# Substitutions in an antibody Fv against a bacterial DUF2188 protein

A tryptophan is the landmark of this site on a bacterial DUF2188 domain-containing protein. It lies in a loop that leads into a helix, with acidic residues around the junction. All structures here are computed, and each statement about binding is a prediction drawn from the modeled interface, not a measurement.

Target sequence: MMPESANPVQQPQTIIEIRPYRGGWQCFEGLGVGPYWIGESAKEDAIGYAKARAKFGRGEIRVLNQDGSLESVIDFNQNNR

Starting Fv: VH: EVQLQQSGPVLVKPGASVKISCKASGYIFAFYTMHWVRQSNGKSLEWIGRIRPFNGQTSYKHNFKDKASLTVDKSSSTAYMELHSLTSEDSAVYYCARSGFSYWGQGTTLTVSS VL: QAVVTQESALTTSPGETVTLTCRSSTGAVTDDNYANWVQEKPDHLFTGLIAGTSIRLPGVPARFSGSLIGDKAALTITGAQTEDEAIYFCALSYDKLYVFGGGTKLTVL

Co-folded model of the target and the binder:
């Protein structure tokens, strides 16, 4: 099975996940422990962080519900920046 | 070191407006919601509202909806609260506090006196 | 309008365990109320201790813990120290709006 983003000229698709984490919300990108926020504002702050990281390239921000199911997807495509 | 540095004390007459600043340092301002809280002499804390710096979104306690206006300037890492139509009932110490109420400014004393 | 109620004053001694509580007029406190605990020391020095019911904030000593006990949010100080003498506020969120309690003055003798 060939990786979908193996072409070095094409930007890899980035998946950013906003998920429940230790009583708060984490911005997870698959490497190490991503940053997380606590308190009532945590989910919105995590989404804001993810949008800032989505400034370049293309991909999705996947926002989960408290139970881990998918709530919404925010697509980004910043290839000409 | 996280710091929230507020503007200095203010003395104004009833009916005036005032703008209080809260300059953040030691963290990336855009990523943390800012809360505003006041403490009247001898009273508990009152939550006024919050602002999300990354998009400017605000929420206010209902009794402050027409009293306070929250804004941010991301380029200077500064949050602002404008207070309108001031009365002596608005005399208090006003604080900014970062999300989770983790770090607090030093407070801005507002005195509304005729 | 929700009212958040705390003990007005508590007295403890160095080394003792003391628990402060935070009650909601609307019913049982749950994790959806995002209980926060804040310490006020003299000269308006405010410091966050606990957020989201039980999450200790950076730099906060391990003797401070947050939990739900029965229908209330609780702040427990295990092995109180003289420097813990302060006023402690809780805050509860209701539909993204916060309400603070009246504060508990903790005396450590």
């Amino acid at each position: 099975m060939m990786p979908e983003s193996a072409n070095p000229v094409q930007q890899p698709q980035t998946i950013i996940e906003i998920r429940p984490y230790r009583g708060g919300w984490q911005c997870f990108e698959g490497l190490g422990v991503g940053p997380y926020w606590i308190g009532e504002s945590a989910k919105e702050d995590a989404i804001g962080y993810a949008k800032a990281r989505a400034k370049f390239g293309r991909g999705e921000i996947r926002v989960l519900n408290q139970d881990g199911s998918l709530e919404s997807v925010i697509d980004f495509n910043q290839n000409n920046r | 070191e996280v710091q929230l540095q507020q503007s200095g004390p203010v003395l104004v007459k009833p009916g005036a407006s005032v703008k209080i600043s809260c300059k953040a340092s030691g963290y990336i301002f855009a990523f943390y919601t800012m809360h505003w809280v006041r403490q009247s002499n001898g009273k508990s804390l009152e939550w006024i509202g919050r602002i999300r710096p990354f998009n400017g979104q605000t929420s206010y306690k209902h009794n402050f909806k027409d009293k306070a206006s929250l804004t941010v300037d991301k380029s200077s890492s500064t949050a602002y609260m404008e207070l309108h139509s001031l009365t002596s009932e608005d005399s208090a110490v006003y604080y900014c506090a970062r999300s989770g109420f983790s770090y607090w400014g030093q407070g801005t004393t507002l005195t509304v006196s005729s | 309008q929700a009212v958040v109620t705390q003990e007005s004053a508590l007295t403890t001694s160095p080394g003792e365990t003391v628990t402060l509580t935070c009650r909601s007029s609307t019913g049982a406190v749950t994790d959806d109320n995002y209980a926060n605990w804040v310490q006020e020391k003299p000269d308006h020095l405010f410091t966050g201790l606990i957020a989201g019911t039980s999450i200790r904030l950076p730099g906060v000593p391990a003797r401070f813990s947050g939990s739900l006990i029965g229908d209330k949010a609780a702040l427990t100080i295990t092995g109180a120290q003289t420097e813990d003498e302060a006023i402690y506020f809780c805050a509860l969120s209701y539909d993204k709006l916060y309400v603070f309690g009246g504060g508990t003055k903790l005396t450590v003798l």

Numbering is sequential along each chain. Binder residues are labeled heavy or light, and all others belong to the target.

In the starting design, heavy Phe31 and heavy Tyr32 meet target Trp37, while heavy Thr33 and heavy Phe54 face the helix. Heavy Arg50 forms a salt bridge with Glu40, and heavy Arg52 and light Lys96 pair with Glu44. The light chain also covers Ile38, Gly39 and Glu40. Each trial alters the running best and is compared with it.

## Trial 1: heavy p.Ser99Asp

From what the model says, heavy p.Ser99Asp likely enhances binding greatly. The serine, in CDR-H3, hydrogen-bonds to target Asp45. The aspartate instead rests against Gly39 and Ser41 and hydrogen-bonds to the backbone of Glu40 and Ser41. Light Ser93 and light Tyr98 gain hydrogen bonds to Glu40, while heavy Arg50 loses its salt bridge.

Backbone NH groups near the start of a helix are good partners for a carboxylate, which may outweigh the repulsion from nearby Asp45. The substitution is carried forward in the new running best.

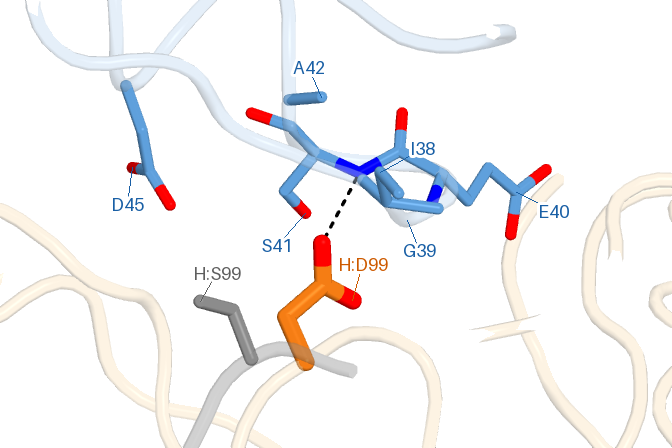
Heavy p.Ser99Asp is shown with the old side chain in gray, the new one in orange, and target residues, including Gly39, Glu40, Ser41 and Asp45, in blue. The close-ups each come from a single predicted structure, whose polar contacts are dashed; the description keeps to bonds found in a majority of the models.

## Trial 2: heavy p.Tyr32His

Heavy p.Tyr32His, applied to this binder, is predicted to yield a much looser binder of the target. The CDR-H1 tyrosine lies against target Trp37, and histidine keeps that contact while adding a hydrogen bond to it. The contacts do not explain the loss, though a more polar ring may be costly to bury here.

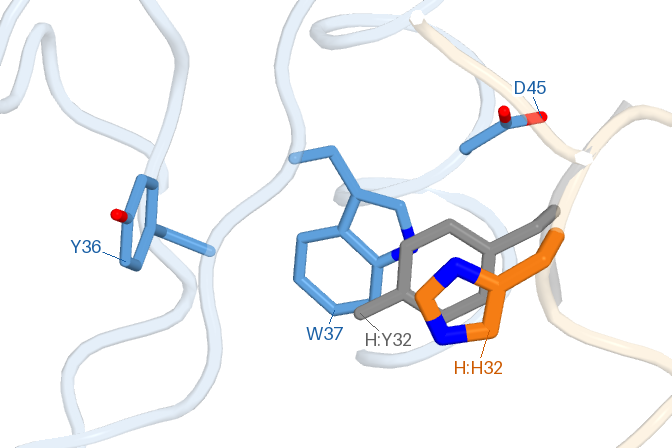
Heavy p.Tyr32His is shown with target Tyr36, Trp37 and Asp45.

## Trial 3: heavy p.Tyr32Lys

For heavy p.Tyr32Lys, the computed verdict is a large loss. Lysine still touches Trp37, so the contacts again offer no clear cause. Both histidine and lysine bring polar nitrogen atoms that can carry positive charge, and this spot may accommodate them poorly despite the acidic residues in the site.

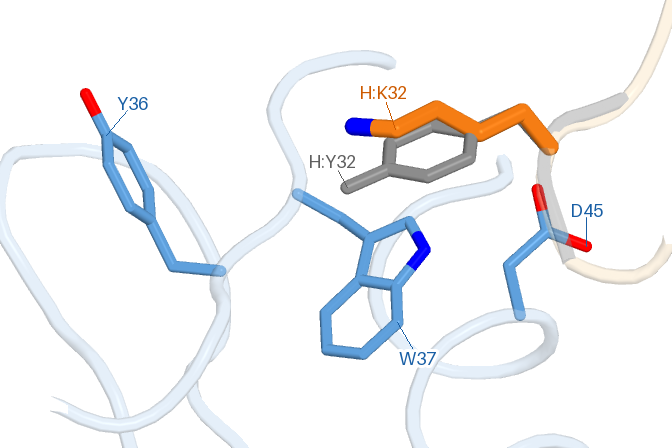
Heavy p.Tyr32Lys is shown with target Tyr36, Trp37 and Asp45.

## Trial 4: heavy p.Gly100Arg

According to the model, heavy p.Gly100Arg likely diminishes binding sharply. This CDR-H3 glycine only grazes target Ile38 and Gly39. With arginine, the complex cannot be modeled reliably, so its contacts are unknown. There may be too little room for a side chain where the two loops meet.

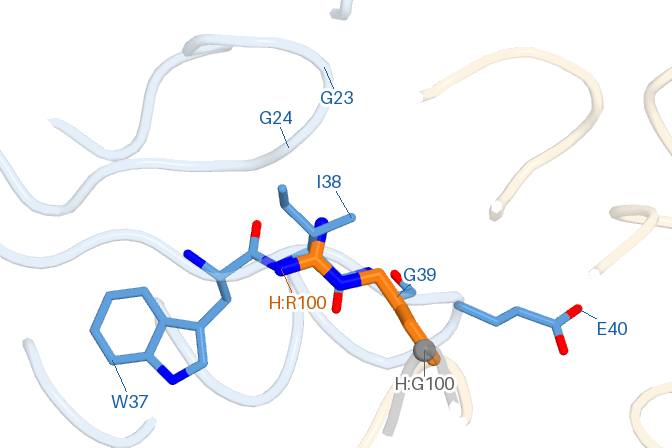
Heavy p.Gly100Arg is laid onto the earlier design's pose, near target Trp37, Ile38, Gly39 and Glu40.

## Trial 5: heavy p.Asp99Glu

Heavy p.Asp99Glu is expected to yield a looser binder than the running best. Glutamate preserves the contacts with Gly39 and Ser41 and the hydrogen bonds to the backbone of Glu40 and Ser41. It also adds a hydrogen bond to Ser41 and remains close to Asp45. No lost contact accounts for the result, but the longer side chain may pay in strain or flexibility to reach the same partners.

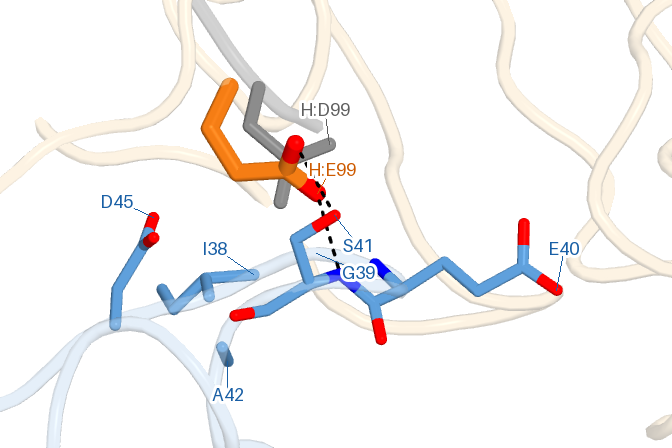
Heavy p.Asp99Glu is shown with target Gly39, Glu40, Ser41 and Asp45.

## Trial 6: heavy p.Asp99Thr

The predicted verdict on heavy p.Asp99Thr is a large loss. Threonine removes the carboxylate that engages the backbone of Glu40 and Ser41, and the model finds no dependable placement for the variant. Serine and threonine both fall far short of aspartate, and glutamate less so. This suggests that the position favors a carboxylate, preferably on a short side chain.

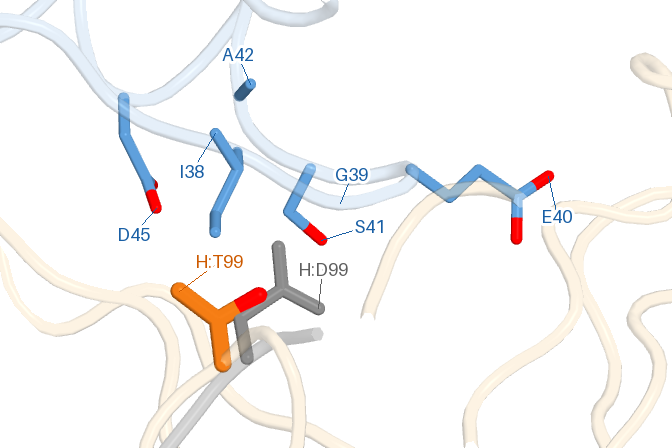
Heavy p.Asp99Thr is shown with target Gly39, Glu40, Ser41 and Asp45.

## Trial 7: heavy p.Thr33Ile

The model indicates that heavy p.Thr33Ile likely weakens binding substantially. The CDR-H1 threonine sits against target Ser41 and hydrogen-bonds to Asp45 through both side chain and backbone. Isoleucine merely touches Asp45. Heavy Phe54 trades its contact with Gly48 for one with Ala52, heavy Phe31 leaves Gly48, and heavy Arg52 no longer packs against Glu44.

Replacing a hydroxyl with a larger hydrocarbon group probably deprives Asp45 of a partner and disturbs the fit along the helix.

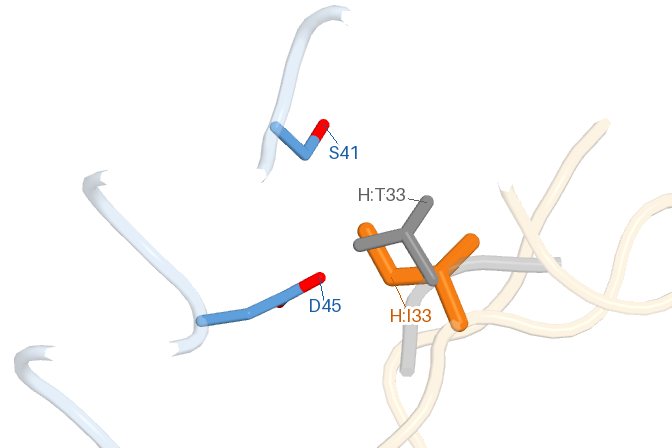
Heavy p.Thr33Ile is shown with target Ser41 and Asp45.

## Trial 8: heavy p.Thr33His

Applied to the running best, heavy p.Thr33His yields a far looser binder in the prediction. Its modeled pose is too uncertain to show what replaces threonine's contacts with Ser41 and Asp45. Histidine can donate hydrogen bonds, so polarity alone seems insufficient. Together with isoleucine, it points to a need for a side chain that is both small and polar.

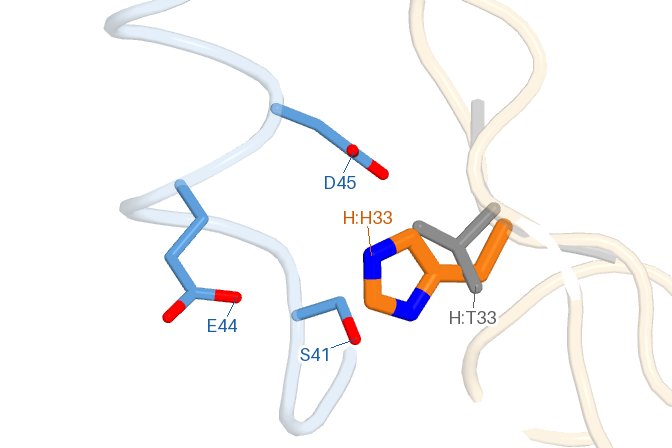
Heavy p.Thr33His is laid onto the earlier design's pose, beside target Ser41, Glu44 and Asp45.

## Trial 9: light p.Tyr34Asn

Light p.Tyr34Asn receives a computed verdict of loss. In the running best, this CDR-L1 tyrosine lies against target Gly39 and Glu40 and hydrogen-bonds to their backbone. Asparagine retains only the packing against Glu40. It is probably too short to reach the backbone or cover the glycine as the ring does.

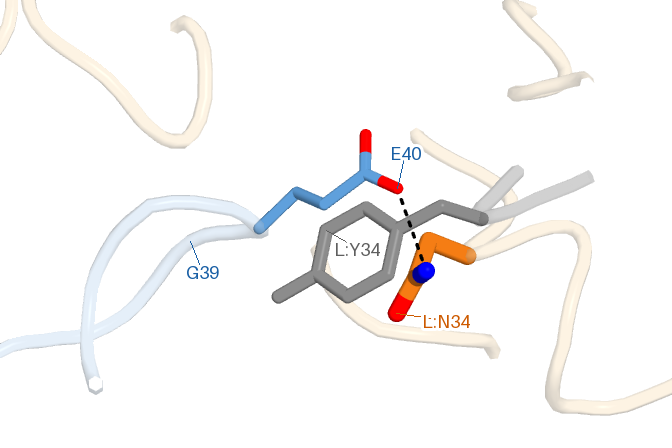
Light p.Tyr34Asn is shown with target Gly39 and Glu40.

## Trial 10: heavy p.Phe31Tyr

From what the model says, heavy p.Phe31Tyr likely has little or no effect on binding. The CDR-H1 phenylalanine packs against target Gly48, Tyr49 and Ala52 while its backbone hydrogen-bonds to Trp37. Tyrosine reproduces all of this, and its hydroxyl appears to be tolerated without finding a partner. The running best keeps phenylalanine.

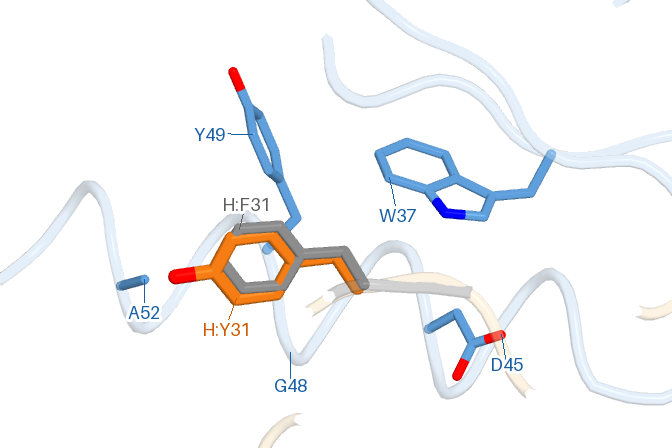
Heavy p.Phe31Tyr is shown with target Trp37, Gly48, Tyr49 and Ala52.

## Trial 11: heavy p.Phe31Leu

Heavy p.Phe31Leu is predicted to yield a much looser binder. Leucine replaces the ring that covers Gly48, Tyr49 and Ala52, and no trustworthy arrangement of the complex emerges. Since leucine is also hydrophobic, the flat shape and reach of an aromatic ring may be what this patch requires.

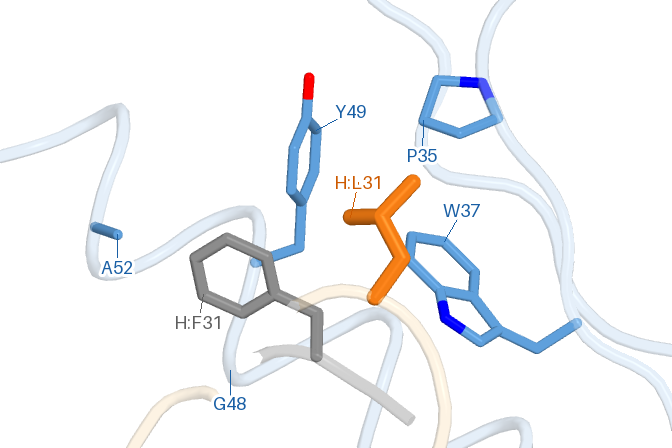
Heavy p.Phe31Leu is shown with target Trp37, Gly48, Tyr49 and Ala52.

## Trial 12: heavy p.Tyr32Gly

For heavy p.Tyr32Gly, the predicted verdict is roughly neutral. Glycine gives up the packing against Trp37 and only brushes Asp45. Heavy Ile28 gains a contact with Tyr49, while heavy Phe54 loses Gly48 and light Ile55 loses Ile38.

The tyrosine ring therefore seems dispensable, although the new contact may partly compensate. Histidine and lysine probably fail through what they introduce rather than what they remove. Tyrosine stays in the running best.

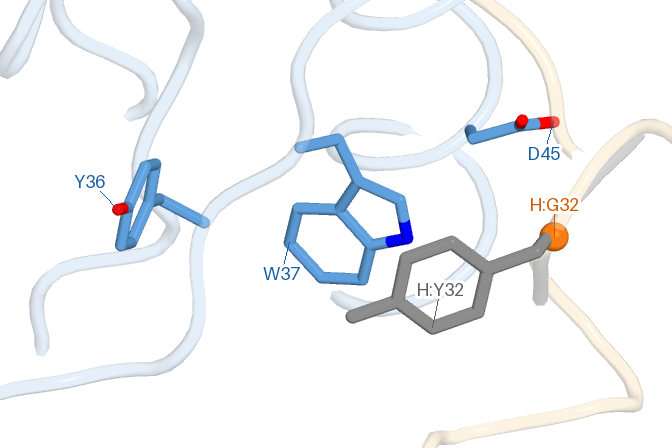
Heavy p.Tyr32Gly is shown with target Tyr36, Trp37 and Asp45.

## Trial 13: heavy p.Gly100Ala

By the model's account, heavy p.Gly100Ala likely diminishes binding. Like glycine, alanine makes only marginal contact with Ile38 and Gly39. However, neighboring heavy Asp99 loses its packing against Gly39 and its hydrogen bond to the Glu40 backbone. Even a methyl group seems to unsettle CDR-H3, by crowding or by restricting its backbone, which fits the larger penalty for arginine.

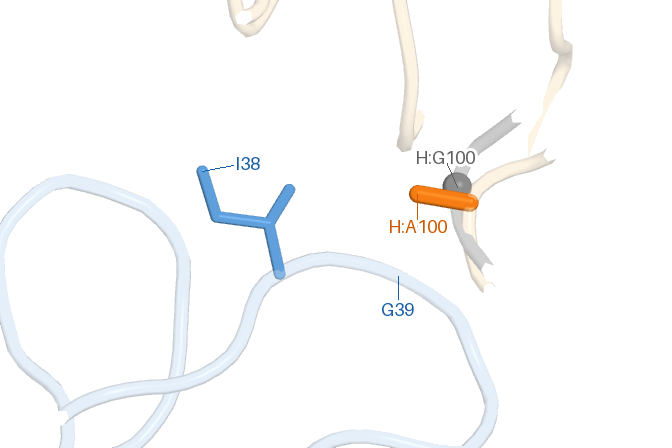
Heavy p.Gly100Ala is shown with target Ile38 and Gly39.

## Trial 14: heavy p.Tyr32Phe

Heavy p.Tyr32Phe is expected to yield a binder about equivalent to the running best. Phenylalanine lies against Trp37 as tyrosine does, so the hydroxyl appears to add little. The position accepts a six-membered aromatic ring or no side chain at all, but neither of the basic residues tried. The substitution is not carried forward.

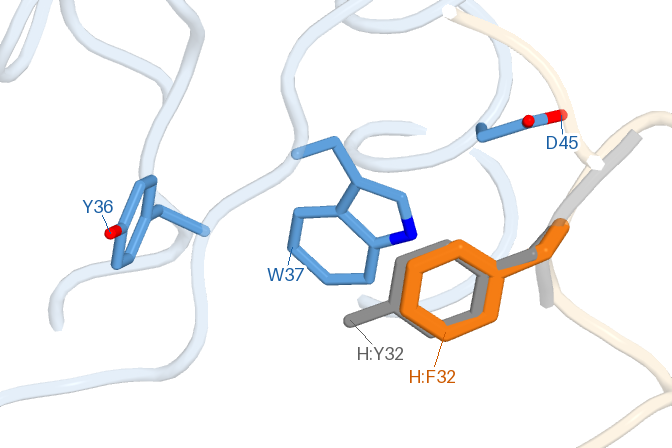
Heavy p.Tyr32Phe is shown with target Tyr36, Trp37 and Asp45.

## Trial 15: heavy p.Phe31Val

The computed verdict on heavy p.Phe31Val is a large loss. Valine keeps the backbone hydrogen bond to Trp37 and the contact with Tyr49, but no longer reaches Gly48 or Ala52. Heavy Asp99 also loses its packing against Gly39 and Ser41 and its hydrogen bond to the Glu40 backbone. An aromatic ring here may help seat the whole heavy chain, consistent with the results for tyrosine and leucine.

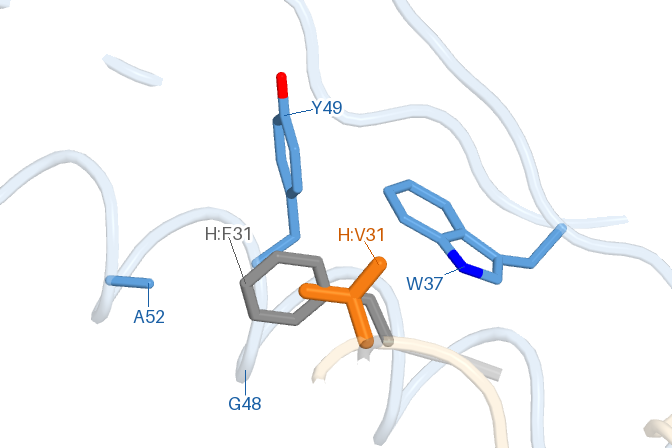
Heavy p.Phe31Val is shown with target Trp37, Gly48, Tyr49 and Ala52.

## Trial 16: heavy p.Phe54Leu

From what the model says, heavy p.Phe54Leu likely enhances binding. In the running best, this CDR-H2 phenylalanine rests on target Gly48. Leucine maintains that contact, and heavy Arg52 gains a hydrogen bond to the backbone of Glu44. The smaller side chain may let CDR-H2 settle closer to the helix. The substitution joins the running best.

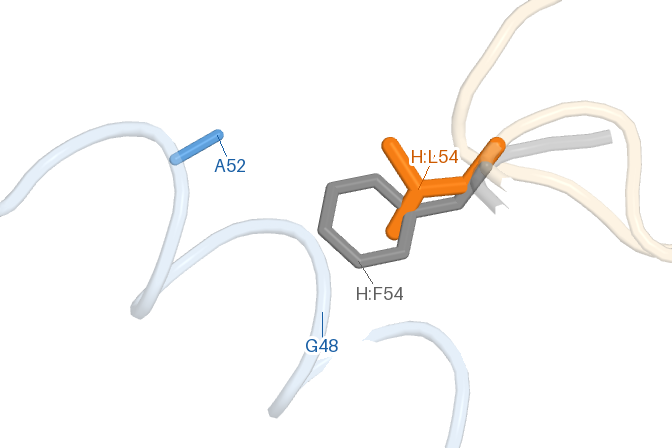
Heavy p.Phe54Leu is shown with target Gly48 and Ala52.

## The design with heavy p.Ser99Asp and heavy p.Phe54Leu

The best design overall combines these two substitutions. It is predicted to bind far better than the starting Fv, and its interface is modeled with confidence.

Final Fv: VH: EVQLQQSGPVLVKPGASVKISCKASGYIFAFYTMHWVRQSNGKSLEWIGRIRPLNGQTSYKHNFKDKASLTVDKSSSTAYMELHSLTSEDSAVYYCARDGFSYWGQGTTLTVSS VL: QAVVTQESALTTSPGETVTLTCRSSTGAVTDDNYANWVQEKPDHLFTGLIAGTSIRLPGVPARFSGSLIGDKAALTITGAQTEDEAIYFCALSYDKLYVFGGGTKLTVL

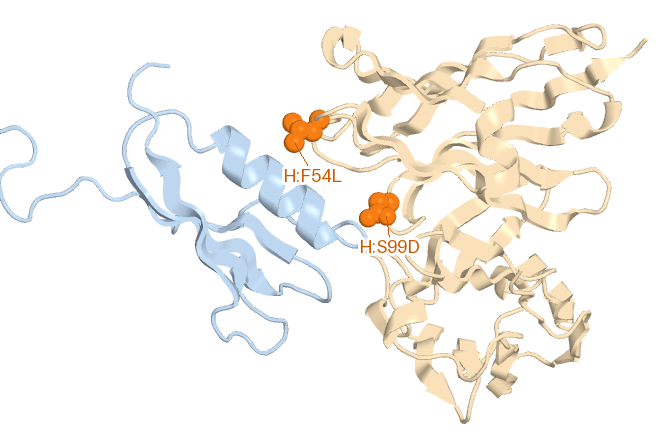
The whole final complex is shown with the target in pale blue, the binder in pale orange, and the side chains that differ from the start as orange spheres.

## What the target wants from a binder

At the junction of loop and helix, the predictions favor aspartate at heavy 99 to engage the backbone of Glu40 and Ser41, with glycine beside it at heavy 100. Tyrosine at light 34 reaches the backbone of Gly39 and Glu40. Along the helix, they favor threonine at heavy 33 for Asp45 and an aromatic ring at heavy 31 over Gly48, Tyr49 and Ala52. At heavy 54, leucine is preferred to phenylalanine against Gly48.

Other contacts in the final model come from positions that are never varied. Heavy Arg52 forms salt bridges with Glu44 and Asp45, and light Ser93, light Lys96 and light Tyr98 surround Glu40. Light Ile55, light Leu57 and light Pro58 cover Ile38.

Heavy 32, beside Trp37, tolerates tyrosine, phenylalanine or glycine, but the predictions argue against histidine or lysine there. They also disfavor leucine or valine at heavy 31, larger side chains at heavy 33, and asparagine at light 34. In CDR-H3, they argue against serine, threonine or the longer glutamate at heavy 99, and against even a methyl group at heavy 100.